# Fitting a minibinder to an aromatic surface edged with charge

This site asks a binder to cover tyrosine and tryptophan rings while accommodating the lysines, arginines and glutamates around them. Burying a ring is generally favorable, but taking water away from a charge carries a cost that a new partner may not repay.

The target is the gamma-glutamylcyclotransferase AIG2-like domain-containing protein from Candidatus Lokiarchaeota archaeon. All structures and binding outcomes here are computed, and none has been measured.

Target sequence: MSSELPFVGYGTFIYKLKKYKPHIEVLGVCRVQNYVRIYHKKLAYWYPFVLFRKNHEFKGLLFKVLASNFLYELDRYEGVPELYERVKCEVKFNSQIMKCWIYVPSIPTINKIQKEIKKFNSIEKEEIFRRDLWLEYLKSKYPRIIKEYPKLFTPIEKQ

Starting minibinder, 94 residues: SESFLDRLGLDGSPALAFQIILHRVAVEVFDVDPDDIDDDDYDDDEVEDDLEQLRAALRIIEKYAPPGNPFAREMAARARAMISRLEEIRRRRQ

Backbone model:
């Protein structure tokens, strides 16, 4: 049974697309509302986190799950419910607001993230909340993604 | 259903980054047979990234898991098998 709502891919999903494509359909680039994507090597080298933050947004990939058993594999990869939770969010896609699934850190994981961020100096804290360092990492490490999804790496319009 | 992190029986509390990497590596090495990996599923950067993560997981197991923990031994053995397979793929691409 496939999911009725699409999903947001925002982290390692973006560079694992070859593995996932038989089981998913990528719809395109979306703007995830009321979340900030944070990334810093001092938090984790290989993946970012998203945190709820009103009036913030970031760009991710919108996709549909084609095979019902793949939802289980996504939940398992994310360590649901202990490490991450699957929750609903709003995205802007093709000038429309729609509801989607997103994996966000669980409350215990959020508490651990916040403890690590408290160790950052003020410059580091500003950097992780104002710059999408994950996209910079992806541009550097996986430049082929720029060719496939160039709109993922363009700035969000400030209007 | 006991989590992979609980089954490792870690001595001390590894940083958050390592807890998530251990979970993700565990999912990979217990769910995927290295012999079933398709060369076309990976680009070169994905191979290097997976190797880096697998090796990091091994170091964390060696540092924090009790000696003789059978789950940790099995996870480490499977990680080494996966590393060998990915190294083979990398060699064939050179």
């Amino acid at each position: 049974m496939s999911s009725e709502l699409p999903f947001v891919g925002y982290g390692t999903f973006i560079y694992k697309l070859k593995k996932y494509k038989p089981h998913i359909e990528v719809l395109g680039v979306c703007r995830v509302q009321n979340y900030v994507r944070i990334y810093h090597k001092k938090l984790a080298y290989w993946y970012p986190f998203v945190l709820f933050r009103k009036n913030h947004e970031f760009k991710g990939l919108l996709f549909k799950v084609l095979a019902s058993n793949f939802l289980y594999e996504l939940d398992r990869y994310e360590g649901v419910p202990e490490l991450y939770e699957r929750v609903k969010c709003e995205v802007k896609f093709n000038s429309q607001i729609m509801k989607c699934w997103i994996y966000v850190p669980s409350i215990p994981t959020i508490n651990k993230i916040q403890k690590e961020i408290k160790k950052f100096n003020s410059i580091e804290k500003e950097e992780i909340f104002r710059r999408d360092l994950w996209l910079e990492y992806l541009k550097s490490k996986y430049p082929r993604i720029i060719k496939e999804y160039p709109k993922l790496f363009t700035p969000i319009e400030k209007q | 259903s006991e989590s992979f992190l609980d089954r490792l029986g870690l001595d001390g509390s590894p940083a958050l980054a390592f807890q998530i990497i251990l979970h993700r590596v565990a999912v990979e090495v217990f769910d995927v047979d290295p012999d079933d990996i398709d060369d076309d599923d990976y680009d070169d950067d994905e191979v290097e990234d997976d190797l880096e993560q697998l090796r990091a997981a091994l170091r964390i197991i060696e540092k924090y898991a009790p000696p003789g923990n059978p789950f940790a031994r099995e996870m480490a053995a499977r990680a080494r098998a996966m590393i060998s397979r990915l190294e083979e793929i990398r060699r064939r691409r050179q």

The binder meets the target mainly through helices 2 and 3. Each variant makes one or more swaps in the working design, the best binder so far, and is compared with it.

## 1. D49A

The D49A variant shows improved predicted binding and becomes the working design. On binder helix 3, Asp49 hydrogen-bonds to target Tyr137 and Tyr142 and forms a salt bridge with Lys141. Alanine gives these up and rests against target Tyr15 and Tyr142.

Those polar bonds may not repay the cost of dehydrating a carboxylate among rings. Other contacts shift too, so the cause may be distributed: binder Glu28 gains a salt bridge to target Lys19, while binder Asp43 loses one to target Arg144.

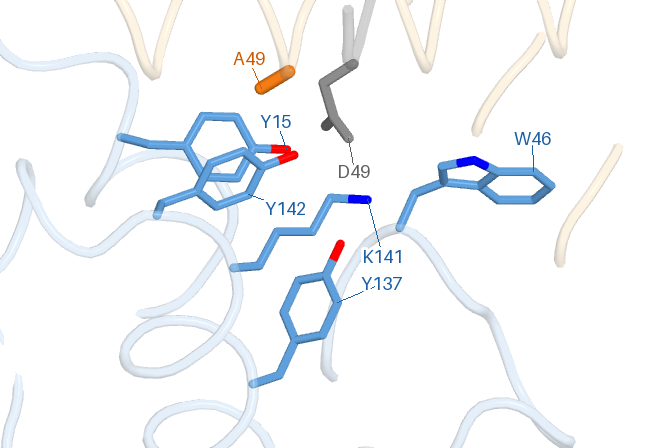
D49A, with the old side chain in gray, the new in orange, and target Tyr15, Trp46, Tyr137, Lys141 and Tyr142 in blue. Here and below, any dashes link polar atoms that lie close in one sampled model; a bond that most other predictions lack is treated as absent in the text.

## 2. M82L

With M82L, predicted binding stays put. Neither side chain at this helix 4 position keeps contact with the target, and the binder retains Met82.

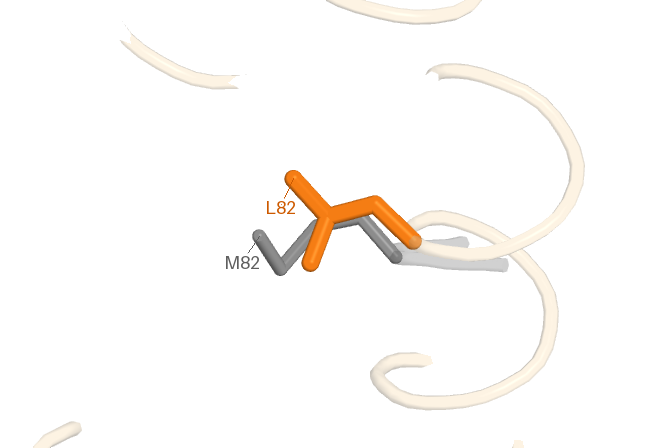
M82L, with no target residue near enough to draw.

## 3. A15P

After A15P, the binder is predicted to hold the target more tightly, and the swap is kept. Neither residue makes lasting target contact, so contacts do not explain the gain. Proline restricts the backbone and may steady the loop leading into helix 2.

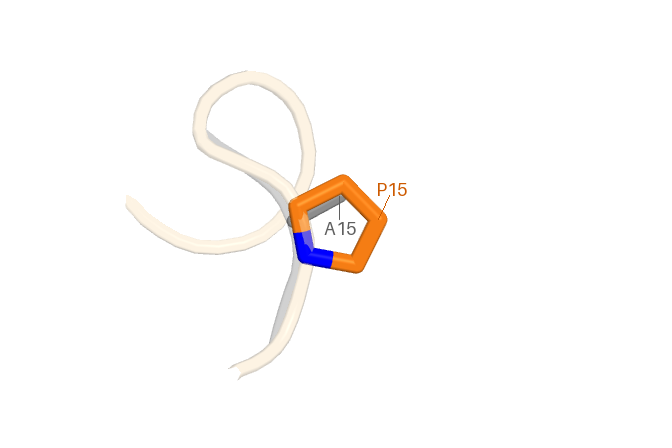
A15P, with no target residue in drawing range.

## 4. A17K

Where A17K is made, modelled affinity is preserved. On helix 2, both residues touch target Ala44 and hydrogen-bond through the backbone to target Tyr47. That bond needs no particular side chain, which may explain the tolerance. The binder keeps Ala17.

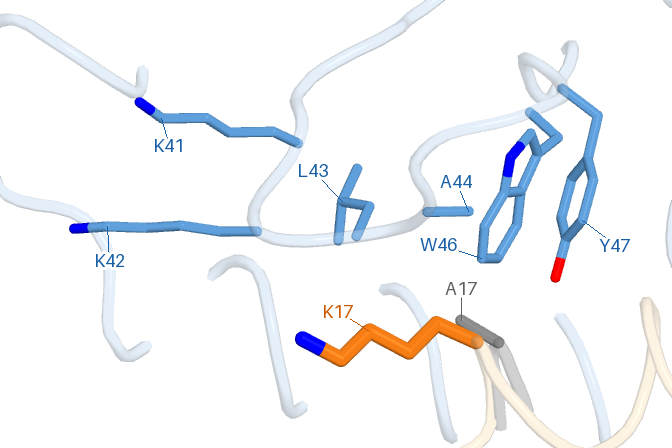
A17K beside target Leu43, Ala44, Trp46 and Tyr47.

## 5. E52D

The binder carrying E52D matches the working design in predicted binding and is set aside. On helix 3, Glu52 lies against target Tyr45 and Trp46 and pairs with Lys141. The shorter aspartate trades these contacts for a hydrogen bond to Trp46, apparently an even exchange.

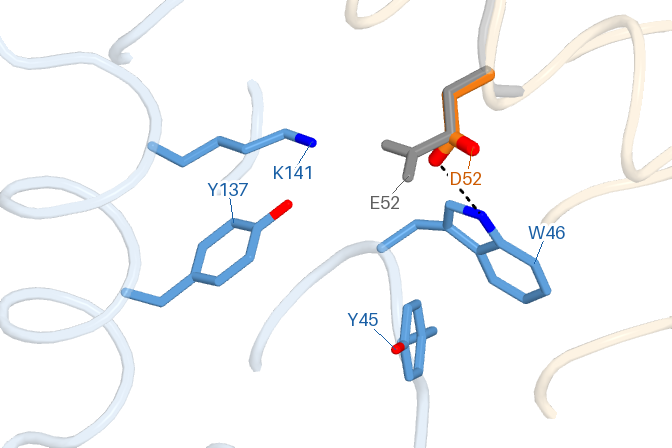
E52D with target Tyr45, Trp46 and Lys141.

## 6. F4W

For binding, F4W is expected to be inferior to the working design, so Phe4 stays on helix 1. Either ring only grazes target Arg76, but binder Val27 loses contact with target Tyr77. The bulkier indole may disturb nearby packing.

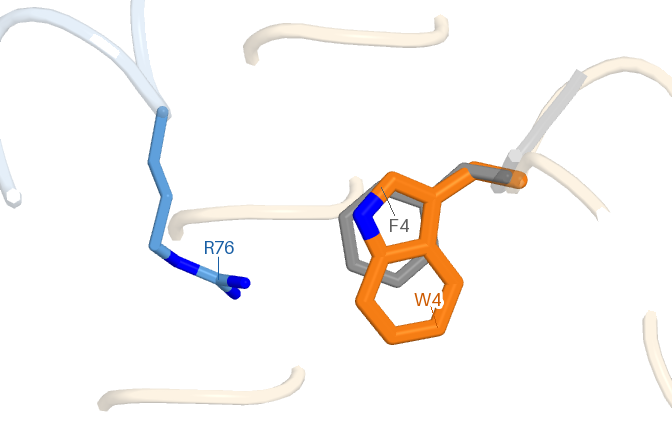
F4W near target Arg76.

## 7. R24E

The R24E variant shows reduced predicted binding and is dropped. Arg24, on binder helix 2, lies against target Tyr77 and forms a salt bridge with Glu78. Glutamate keeps the ring contact but puts negative charge beside Glu78, probably turning attraction into repulsion.

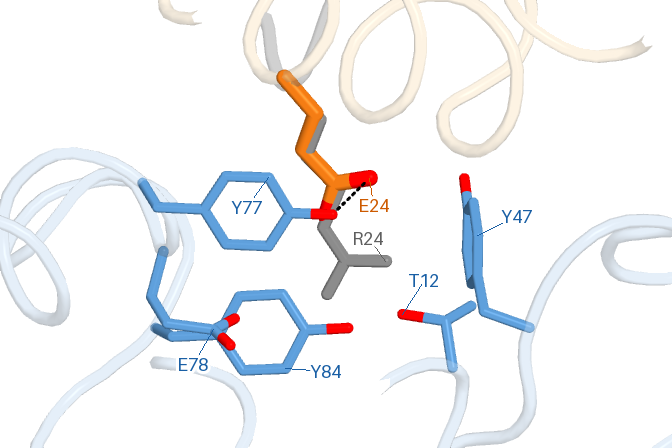
R24E with target Tyr77 and Glu78.

## 8. L16E

With L16E, predicted binding goes down, so the binder retains Leu16. Early in helix 2, this leucine sits against target Thr109 and Lys112. Glutamate keeps both contacts and adds a salt bridge to Lys112. The new pair probably cannot repay the cost of partly burying a charge.

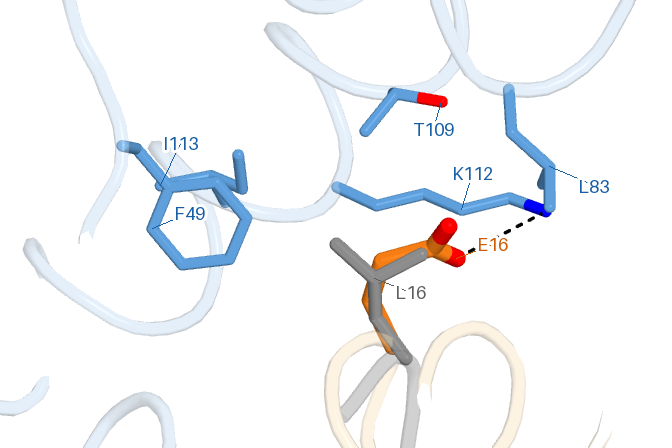
L16E among target Phe49, Thr109, Lys112 and Ile113.

## 9. I21A

After I21A, the binder is predicted to hold on far more loosely, and the swap is discarded. Ile21 on binder helix 2 presses against target Trp46. Alanine still reaches the ring, but a methyl group covers much less of it. Lost hydrophobic burial is the likely cause, a reminder that a contact can survive while losing its value.

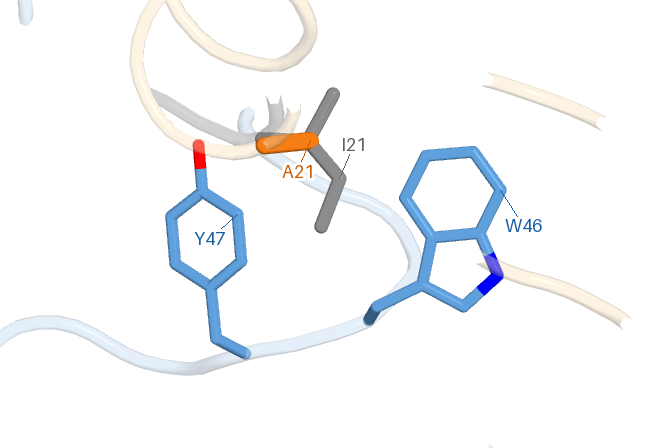
I21A beside target Trp46 and Tyr47.

## 10. G12P/E46V/Q53E/R73Q

Where G12P/E46V/Q53E/R73Q is made, computed affinity climbs, and all four swaps enter the working design.

On binder helix 3, Glu46 lies along target Tyr15, Lys16 and Lys18 and hydrogen-bonds to the backbone from Leu17 to Lys19. Valine instead simply leans on Lys19. On the same helix, Gln53 hydrogen-bonds to target Tyr15 and touches Trp46, whereas glutamate forms a salt bridge with target Lys16. Binder Asp43 also gains a bridge to target Lys18.

Binder positions 12, in a loop, and 73, on helix 4, have no persistent target contact before or after. Better pairing with the lysines is a plausible explanation, but no single swap can be credited.

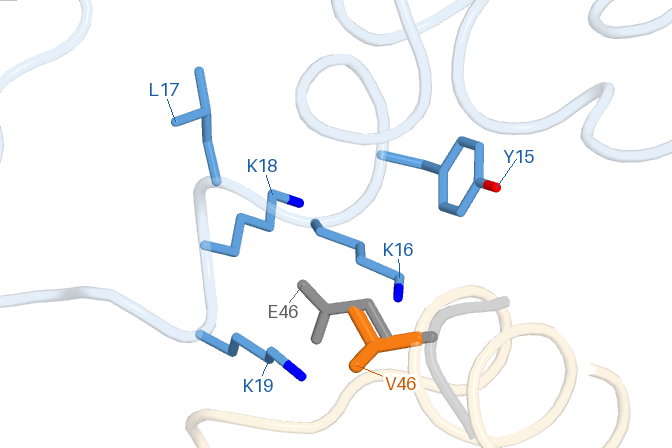
E46V alongside target Tyr15, Lys16, Leu17, Lys18 and Lys19.

## 11. E2R

Carrying E2R, the binder equals the working design in predicted binding. Neither residue engages the target from the binder's N-terminal loop, which probably makes the charge reversal harmless. Glu2 stays.

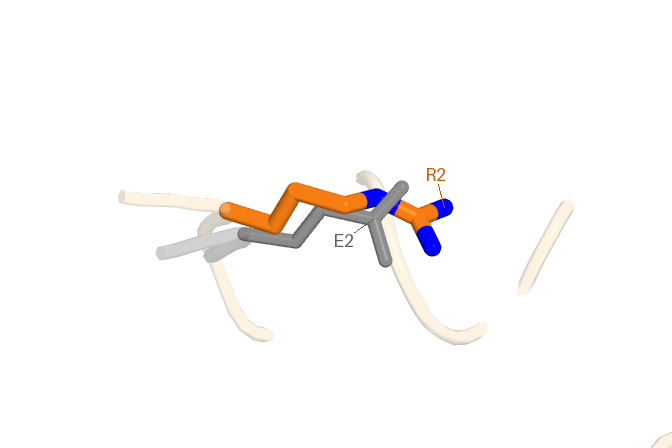
E2R, with no target residue close enough to show.

## 12. Q19R

In binding terms, Q19R is expected to be on par with the working design and is not adopted. Gln19 on binder helix 2 only brushes target Lys112. Arginine brings a like charge close, perhaps tolerated because water screens it.

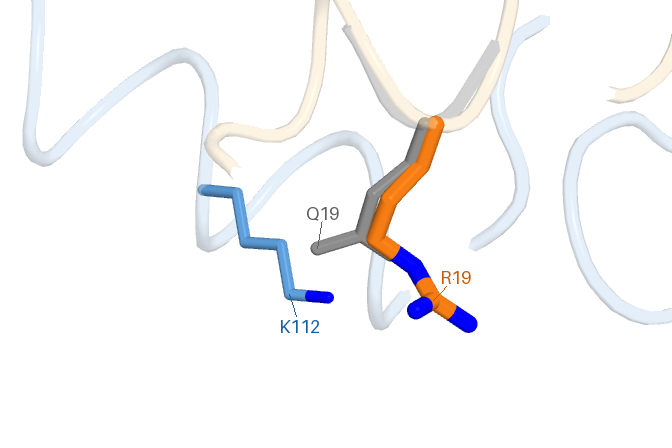
Q19R near target Lys112.

## 13. L16M

The L16M variant shows unchanged predicted binding, and the binder keeps Leu16. Methionine preserves the contacts with target Thr109 and Lys112. Together with L16E, this suggests that nonpolar character matters more here than exact shape.

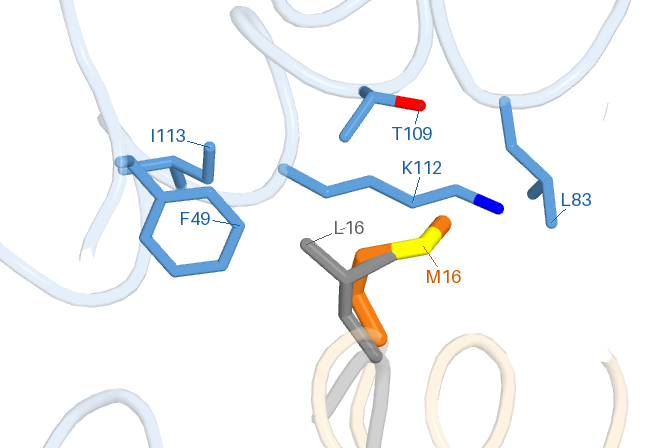
L16M among target Phe49, Thr109, Lys112 and Ile113.

## 14. D43E

With D43E, computed binding holds steady, and the swap is left out. The binder's loop residue Asp43 pairs with target Lys18. The longer glutamate still touches that lysine but pairs with target Arg144 and approaches target Glu148. These electrostatic gains and losses may cancel.

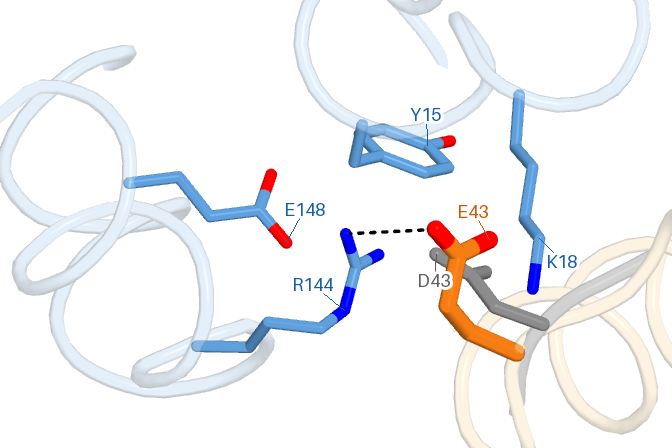
D43E with target Lys18, Arg144 and Glu148.

## 15. D41S

After D41S, the modelled grip is about as tight as before, so the binder retains Asp41. Both loop residues merely skim target Lys18 and Lys19, suggesting that this charge contributes little.

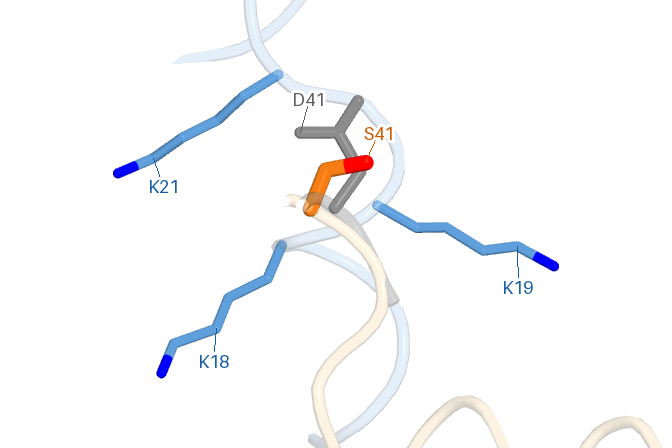
D41S near target Lys18, Lys19 and Lys21.

## 16. A17S

Where A17S is made, predicted affinity is maintained, and alanine again stays. Like lysine earlier, serine keeps the contact with target Ala44 and the backbone hydrogen bond to Tyr47, consistent with a position that works mainly through its backbone.

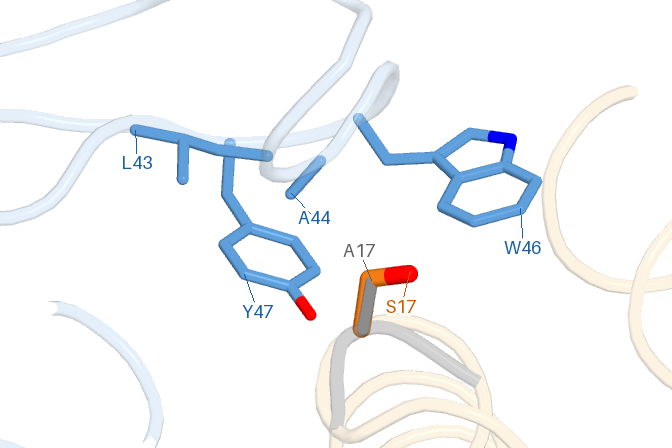
A17S beside target Ala44 and Tyr47.

## 17. R24E

Made on the updated working design, R24E again underperforms in predicted binding and is dropped. This time binder Glu24 hydrogen-bonds to target Tyr77, but it still replaces the salt bridge to Glu78 with a like-charge encounter. The added bond apparently cannot compensate.

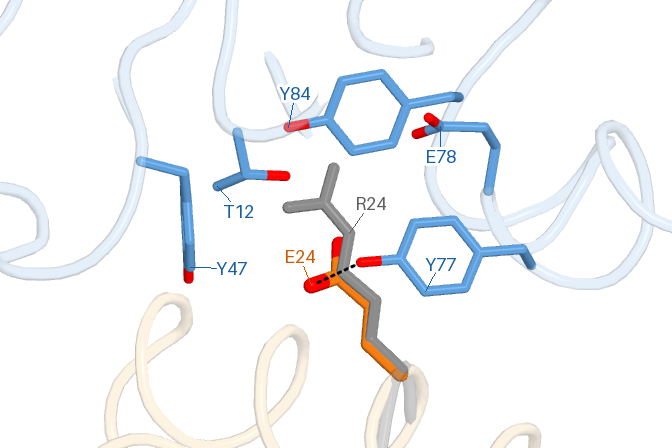
R24E with target Tyr47, Tyr77, Glu78 and Tyr84.

## 18. E52M

For predicted binding, E52M leaves the binder level with the working design, which keeps Glu52. Methionine still lies against target Tyr45 and Trp46, but gives up the hydrogen bond to Tyr45 and the salt bridge to Lys141. Those polar links seem dispensable.

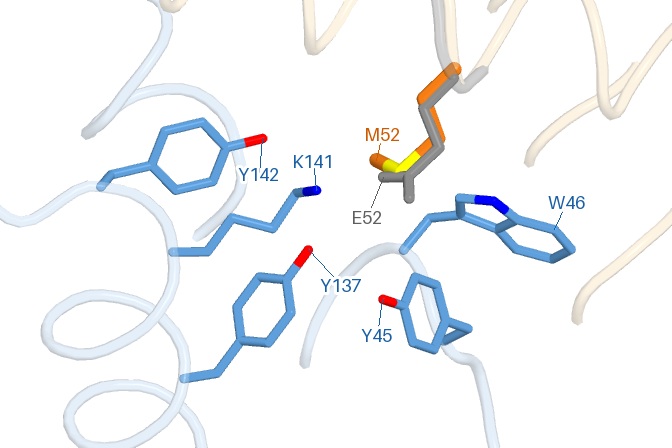
E52M with target Tyr45, Trp46 and Lys141.

## What this target wants from a binder

The best design carries G12P/A15P/E46V/D49A/Q53E/R73Q. It is predicted to bind far better than the starting design, and its interface is modelled with confidence.

Final sequence: SESFLDRLGLDPSPPLAFQIILHRVAVEVFDVDPDDIDDDDYDDDVVEADLEELRAALRIIEKYAPPGNPFAQEMAARARAMISRLEEIRRRRQ

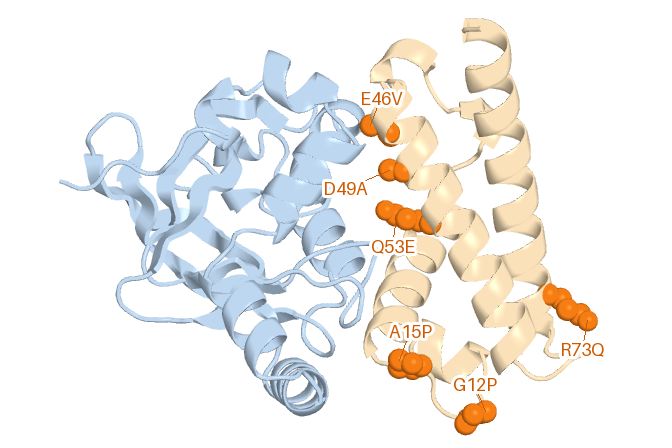
The final complex, with the target pale blue, the binder pale orange and side chains that differ from the start as orange spheres.

The predictions favor substantial nonpolar side chains on binder helix 2: Ile21 against target Trp46, and leucine or methionine at position 16 against target Thr109 and Lys112. They also favor binder Arg24 opposite target Glu78. Binder Ile20 meets target Tyr47, Phe49 and Tyr84, and binder His23 hydrogen-bonds to the target backbone, though no swap tests either.

On helix 3, they prefer alanine to aspartate at position 49, beside target Tyr15. Binder Glu28, Asp43, Asp50 and Glu53 complement the target's patch of Lys16, Lys18 and Lys19, although Glu53, like binder Val46, is supported only as part of a group of swaps. Proline is favored at binder position 15, while positions 17, 19, 41, 43 and 52 tolerate the alternatives tried.

The predictions argue against shrinking binder Ile21 to alanine, placing glutamate at 16 or 24, and enlarging Phe4 to tryptophan. They favor covering the target's rings and pairing its charges selectively, since an added salt bridge does not always bring a computed gain.